# Side-chain swaps in a minibinder against a hydrogenase maturation protease

A glutamate stood out at this site on a Chloroflexota hydrogenase maturation protease, placing a negative charge beside a helical surface rich in leucine and alanine. A 64-residue minibinder faced that surface with its second and third helices.

Target sequence: MKMLILALGNPLRGDDGIGSAVLERLRETAVFPPTTTLIDGGTPGLETALTLQGYDQVIVIDAANIGGKPGDWKRFSLSDASLIQDANMNGTLHDAGFAEAVALAEALSILPPEIIIYGIQPEAIDWDLKLSPAVKNAIPAICQQIKTELSLVER

Starting binder: MPDAVDVDPRRLLRNGNYGRFIAVVRRLPNDPGLSPEEIEEIRRRIIEMLREYRRELYARRRRQ

Backbone model:
Amino acid sequence: MKMLILALGNPLRGDDGIGSAVLERLRETAVFPPTTTLIDGGTPGLETALTLQGYDQVIVIDAANIGGKPGDWKRFSLSDASLIQDANMNGTLHDAGFAEAVALAEALSILPPEIIIYGIQPEAIDWDLKLSPAVKNAIPAICQQIKTELSLVER
Amino acid sequence: MPDAVDVDPRRLLRNGNYGRFIAVVRRLPNDPGLSPEEIEEIRRRIIEMLREYRRELYARRRRQ
């Protein structure tokens, strides 16, 4: 099974850096099999369709407007996105280019069969700020959930 | 490239018409003028266009 963990967002824009921060924490605290790839994707665009190609499962980590308080987070599958009205991928993920990349990958028949989204509610997305305390404090729980879901070895 | 596709997807991509680019790709399986073999060839060519686009994009980012 080939797996991708993809962080999205611009770490120079406050809480839009949450994906990068979670990815860094995962690198520090888990052992990954050789079939798992970790990519900091930055700001996605149409070329992200190629980044997705060839994986059996993708975990995406991004800031998302999920209707919660800062630092709240939700896990949902892309195949179930139509069932979550408040989590509309085109309007929910802060990095809107990912929805276009998914649409293109689907149209080209290169979309992975399973895509899971970890969307974290931001407090502030602005320039040259660190993560807000509420968002930063969510990182350990998000990492633990991902490690458990993928049955990763701790270290 | 098969002659049945009148819209030039490469031009849409270069001009930043991403929504229209996606719409063109989405319509391919249902185009009555294309055989399944032609559809697959066009799909392969679009993937190569995306690879070229990605290479150009990263080259621009490196110069900036």

All structures and outcomes here came from computer prediction, and none was confirmed by experiment. Each trial made one or more swaps in the baseline, the best design up to that point, and was ranked against it.

At the start, binder helix 2 lay against that glutamate, E100, and target L46, A103, L104, A107 and L108. Helix 3 ran from target L108 past L104 and L50 to E47. Both chains had a leucine at position 50.

## Trial 1: D3E

Binder D3, in helix 1, had no stable contact with the target. Lengthening it to glutamate left the ranking essentially level, and the swap was not kept. Binder F21 gained contact with target L46, but E3 itself stayed clear of the target, which probably explained the indifference.

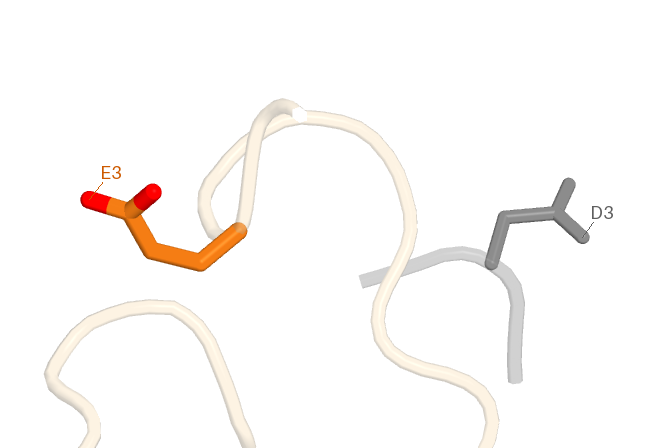
D3E, with the old binder laid onto the new pose, the old side chain gray and the new one orange; target residues, blue in close-ups, were too distant to draw. Only one of the repeated predictions is pictured each time, with dashes for its possible hydrogen bonds; the text follows the consensus of the predictions, so the two can differ.

## Trial 2: I22H

Histidine replaced binder I22, which sat in helix 2 against target L46, E100, A103 and L104. The design ranked lower. H22 held only E100 and L104, and binder V25 lost target A107. A flat, polar ring seemed to fill this spot less well than a branched hydrocarbon.

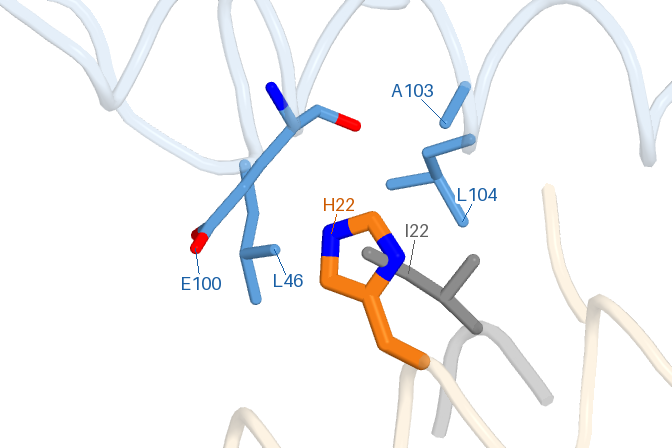
I22H beside target L46, E100, A103 and L104.

## Trial 3: I22E + R26S

The same well-packed I22 became glutamate, while binder R26, a helix 2 residue that grazed target A103 and A107, became serine. The pair ranked far lower. S26 kept those faint contacts, but E22 lost target L46 and only brushed E100, A103 and L104. Lost packing and an acid near E100 were plausible causes, although neither swap was tested alone.

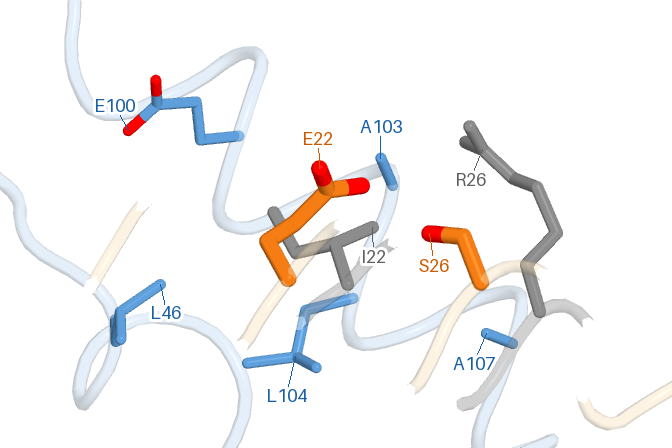
I22E + R26S with target L46, E100, A103, L104 and A107.

## Trial 4: Y18D + L50I

Aspartate replaced binder Y18, which rested on target L46 from helix 2, and isoleucine replaced binder L50, which met target L50 and L104 from helix 3. This variant ranked far below the baseline. D18 still touched L46 but brought its negative charge close to target E100. I50 kept target L50 and traded L104 for E47, which binder L57 lost. Repulsion, altered packing or both could have been responsible.

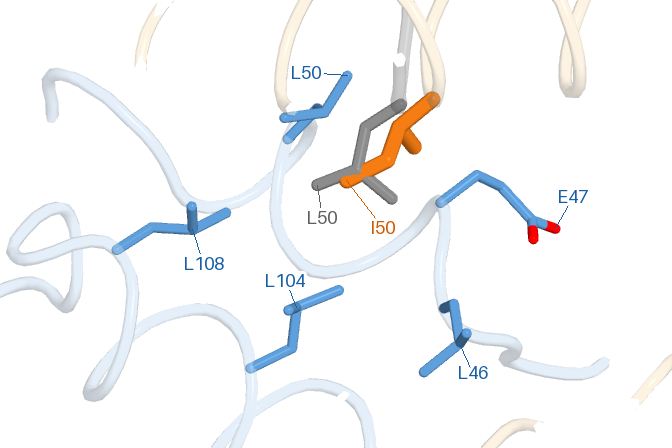
The L50I swap among target L46, E47, L50, L104 and L108.

## Trial 5: R54E

Binder R54, in helix 3, lay along target E47 and L50. With glutamate there, the design ranked much lower. E54 touched only E47, and binder R43 lost its hydrogen bond to the backbone of target L108. Arginine had formed no salt bridge, but its long chain and positive charge probably suited a leucine and an acid better than a shorter, negative residue did.

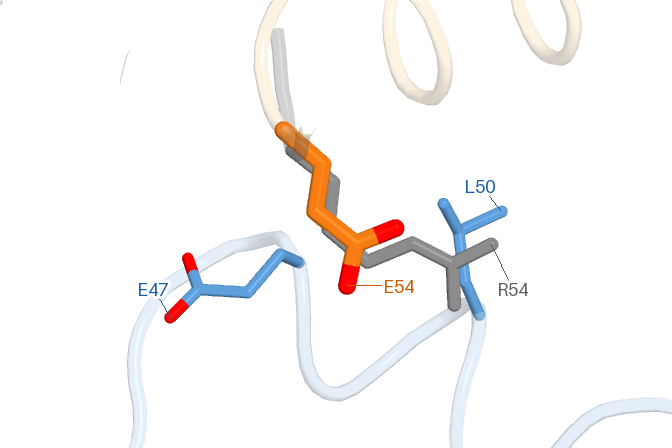
R54E next to target E47 and L50.

## Trial 6: I22K

Lysine took the place of binder I22 among target L46, E100, A103 and L104. It ranked lower. K22 formed a salt bridge with E100 and kept L46, but gave up A103 and L104; contact with target A107 passed from binder V25 to P29. The charge pair apparently did not repay the lost nonpolar packing.

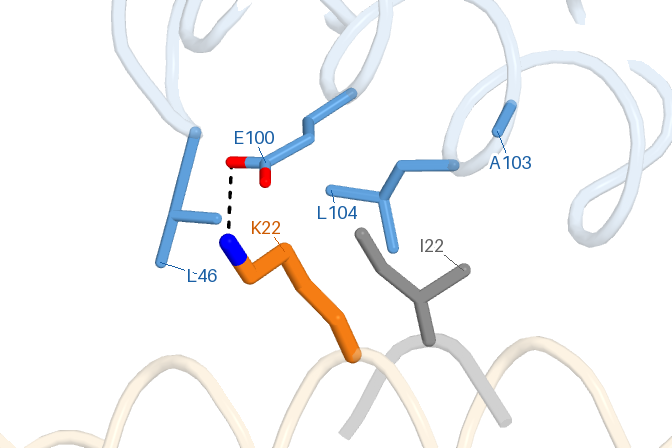
I22K with target L46, E100, A103 and L104.

## Trial 7: I47Q + L50K

In helix 3, binder I47, which touched target L108, became glutamine, and binder L50, which touched target L50 and L104, became lysine. The result ranked far lower. No reliable pose emerged, so new contacts could not be assigned. Burying polar groups against leucines is generally costly and was a likely cause, though each swap's share remained unknown.

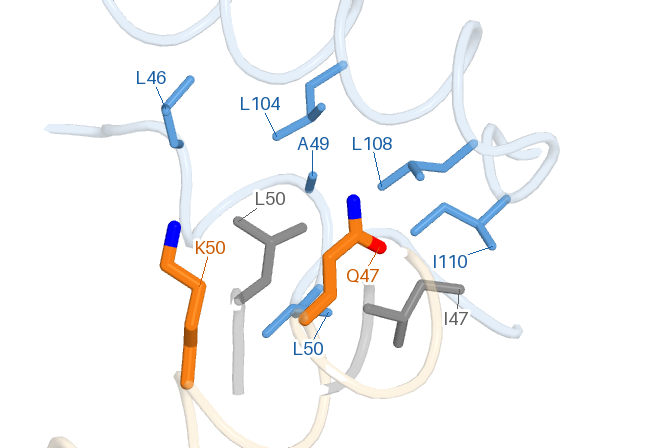
I47Q + L50K laid onto the earlier design's pose, with target L46, A49, L50, L104, L108 and I110.

## Trial 8: Y18I

Binder Y18, whose contact was target L46, was changed to isoleucine. The variant ranked lower. I18 still touched L46, so the contacts did not explain the drop. A ring may simply have fitted better here than a branched chain.

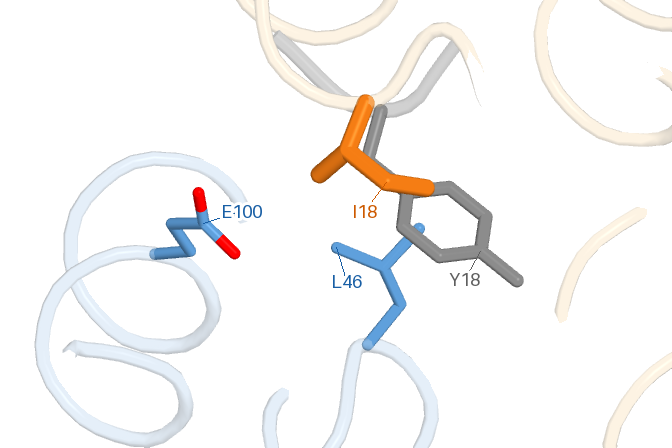
Y18I near target L46 and E100.

## Trial 9: P9L

Leucine replaced binder P9, a helix 1 residue with no lasting target contact. This design ranked higher and became the baseline. L9 made no steady contact either, while binder F21 gained target L46. That gain had also appeared with D3E without benefit, so it was not a sufficient explanation. Leucine generally favors helices more than proline does and may have steadied the binder's fold.

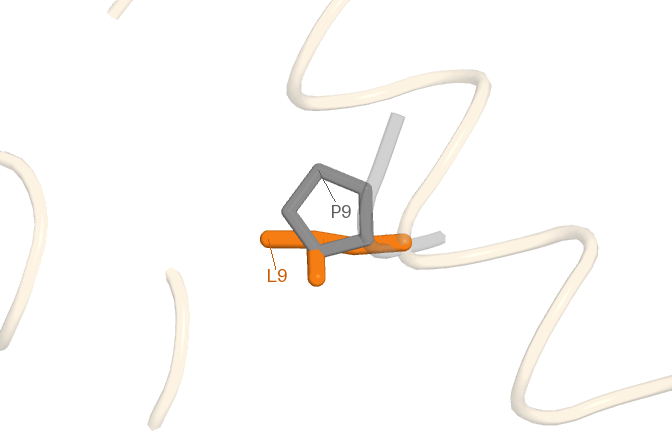
P9L, with no target residue close enough to draw.

## Trial 10: L13N

Binder L13, also in helix 1, only skimmed target L46. Asparagine in its place ranked far lower than the new baseline. N13 had no stable target contact, binder F21 and I22 lost L46, and binder V25 lost target L104, although binder L50 picked up L46. These scattered changes suggested that L13 helped position the residues forming the interface.

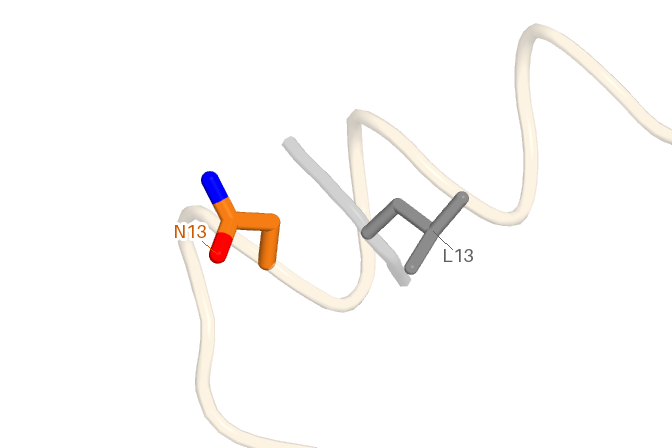
L13N, with the old binder laid onto the new pose and no target residue near enough to draw.

## Trial 11: V25L

Binder V25, in helix 2, nestled against target L104, A107 and L108 and was swapped for leucine. The design ranked much lower. L25 retained only L108, binder F21 and I22 lost target L46, and the hydrogen bond from binder R43 shifted from the backbone of L108 to that of A107. Leucine branches farther from the backbone than valine, and that shape may have nudged helix 2 out of place.

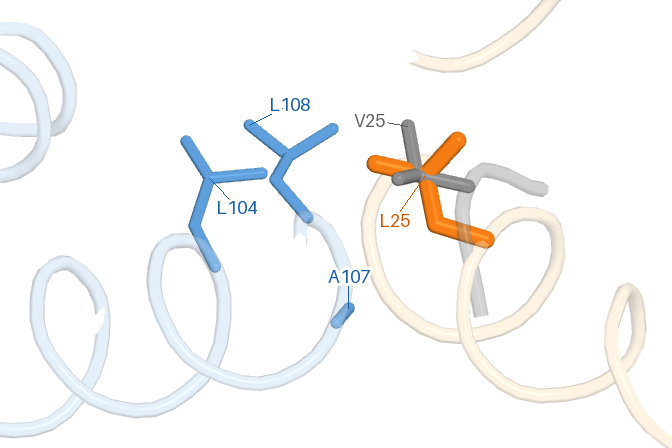
V25L facing target L104, A107 and L108.

## Trial 12: L50Y

Tyrosine was substituted for binder L50, which sat against target L50 and L104. This ranked far lower, and the binder's placement became too uncertain to read contacts from. A large ring tipped with a hydroxyl was probably hard to accommodate among the target's leucines.

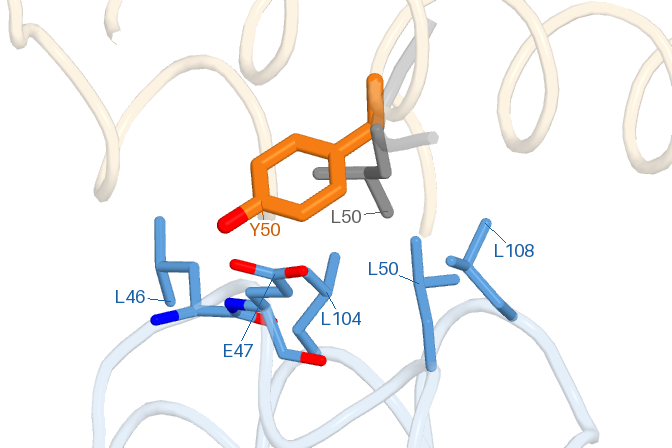
L50Y with target L46, E47, L50, L104 and L108.

## Trial 13: I22K

Lysine again replaced binder I22 at target L46, E100, A103 and L104, this time in the baseline carrying P9L. It ranked far lower. K22 once more touched L46 and formed a salt bridge with E100 while losing A103 and L104, and binder F21 lost L46. On both backgrounds, nonpolar fit appeared to matter more than pairing the charge.

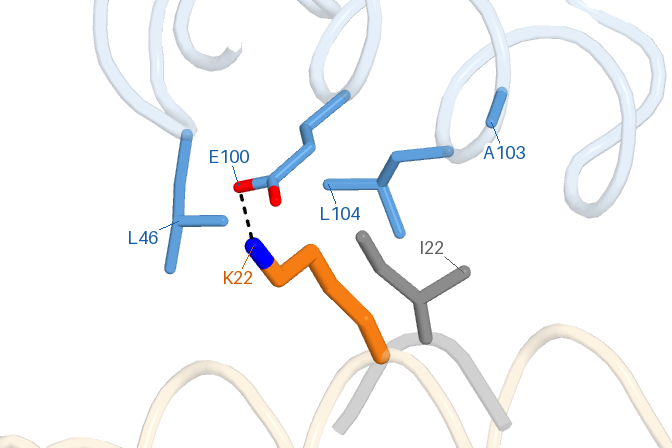
I22K among target L46, E100, A103 and L104.

## Trial 14: L57A

Binder L57, late in helix 3, leaned on target E47. Trimming it to alanine gave a design that ranked lower. A57 made no steady target contact, and nothing else shifted. Leucine had probably been covering the hydrocarbon part of the glutamate, a surface that even charged residues offer.

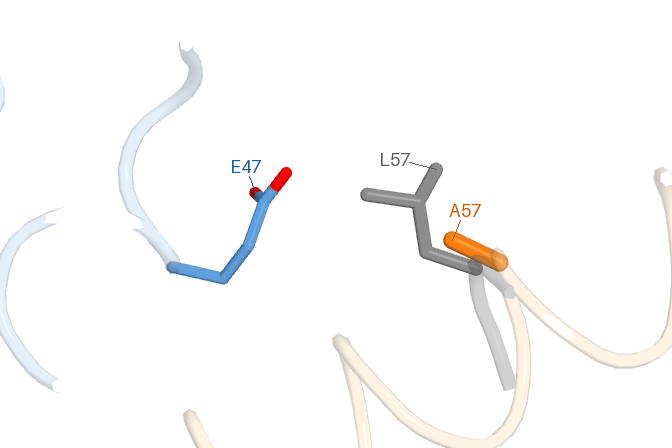
L57A beside target E47.

## Trial 15: V25I

Isoleucine replaced binder V25 against target L104, A107 and L108. The variant ranked higher, so V25I joined P9L in the baseline. I25 touched A107 and L108 but not L104, and binder I22 lost target L46, so the contacts alone did not account for the gain. The contrast with V25L pointed to shape: isoleucine adds a carbon while keeping valine's branch next to the backbone.

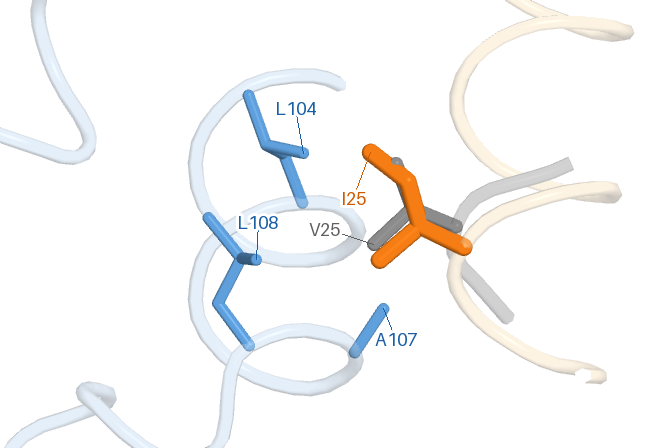
V25I facing target L104, A107 and L108.

## Trial 16: Y18H + I46A

Binder Y18, on target L46, became histidine, and binder I46, which met target L108 from helix 3, became alanine. Together they ranked higher, and both were carried forward. H18 kept L46, whereas A46 only grazed L108. Binder I22 and L50 gained target L46 as binder F21 lost it, and binder I47 settled onto L108. Smaller side chains may have let the helices seat better, but neither swap could be credited separately.

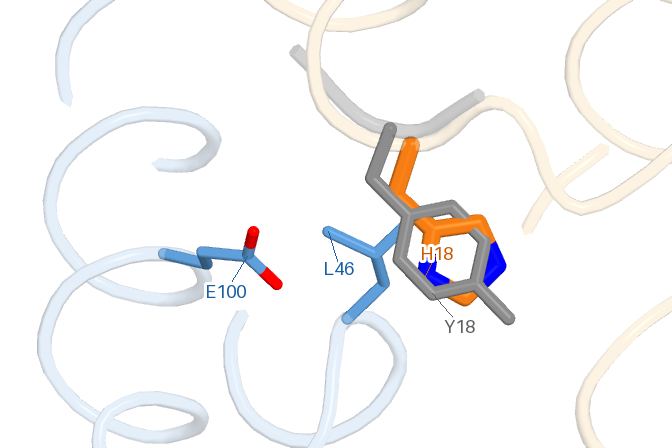
The Y18H swap near target L46 and E100.

## Trial 17: R26V + I47K

Valine replaced binder R26, which lightly touched target A103 and A107, and lysine replaced binder I47, which rested on target L108. The combination ranked far lower. V26 brushed only A107, while K47 kept L108 and reached target I110. Binder I22 lost A103, and binder L50 lost target E47. A charge among nonpolar residues was a plausible penalty, though removing the arginine may also have mattered.

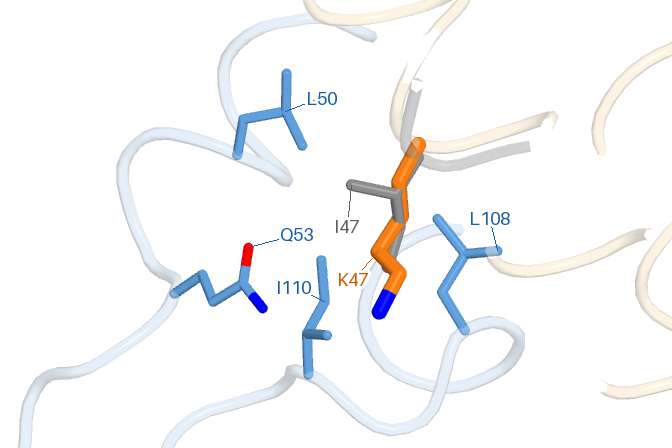
The I47K swap with target L50, Q53, L108 and I110.

## Trial 18: I22W

Binder I22, in contact with target L46, E100, A103 and L104, was enlarged to tryptophan. The design ranked far lower and yielded no dependable pose. The double ring was probably too bulky, suggesting that hydrophobic character was not enough without the appropriate size.

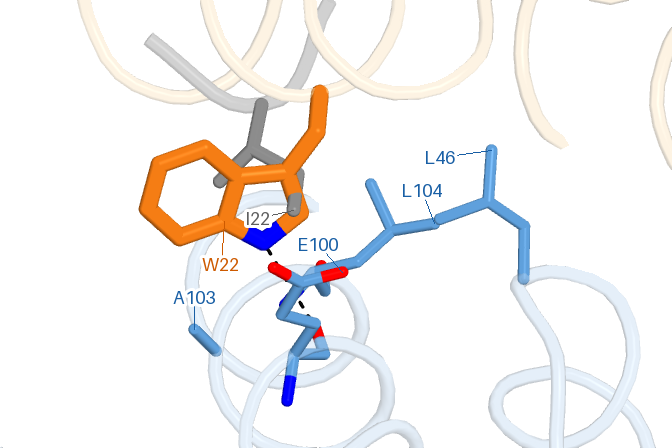
I22W with target L46, E100, A103 and L104.

## The final design: P9L + Y18H + V25I + I46A

The best design was the baseline set in trial 16. It ranked far higher than the start, and its interface was predicted with confidence.

Final binder: MPDAVDVDLRRLLRNGNHGRFIAVIRRLPNDPGLSPEEIEEIRRRAIEMLREYRRELYARRRRQ

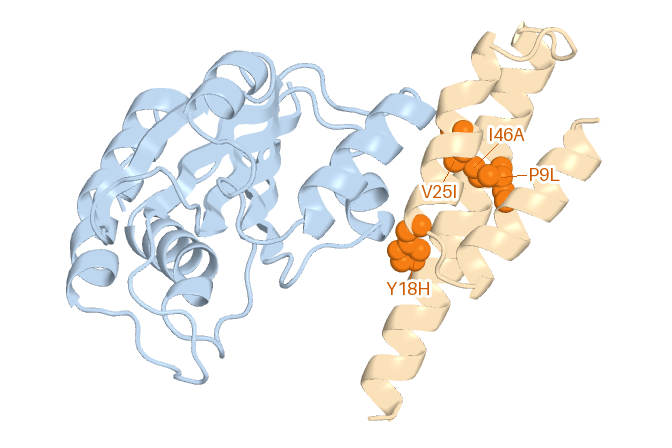
The final complex, with the target pale blue, the binder pale orange and the side chains that differed from the start as orange spheres.

## What this target wanted from a binder

The predictions favored medium-sized aliphatic side chains at the center of the interface. Binder I22 covered target L46, E100, A103 and L104, and it outranked histidine, lysine and tryptophan. Binder position 25, on target A107 and L108, did best with isoleucine, then valine, and poorly with leucine. Binder L50 spanned target L46, E47, L50 and L104, and binder I47 covered L108. Every variant that changed either ranked far lower, though only L50Y was tested alone.

Around that center, the predictions favored binder R54 and L57 against target E47, and apparently a ring at binder position 18 against target L46. Binder F21, R43 and R51 also made contacts but were never swapped. In helix 1, leucine was preferred at positions 9 and 13 despite little direct contact.

The changes to avoid, on these predictions, were large aromatic rings at binder positions 22 and 50, polar or charged groups on the target's leucine patch, and acids beside target E47 or, less certainly, E100. Even a salt bridge to E100 was a poor trade when it came at the expense of nonpolar packing.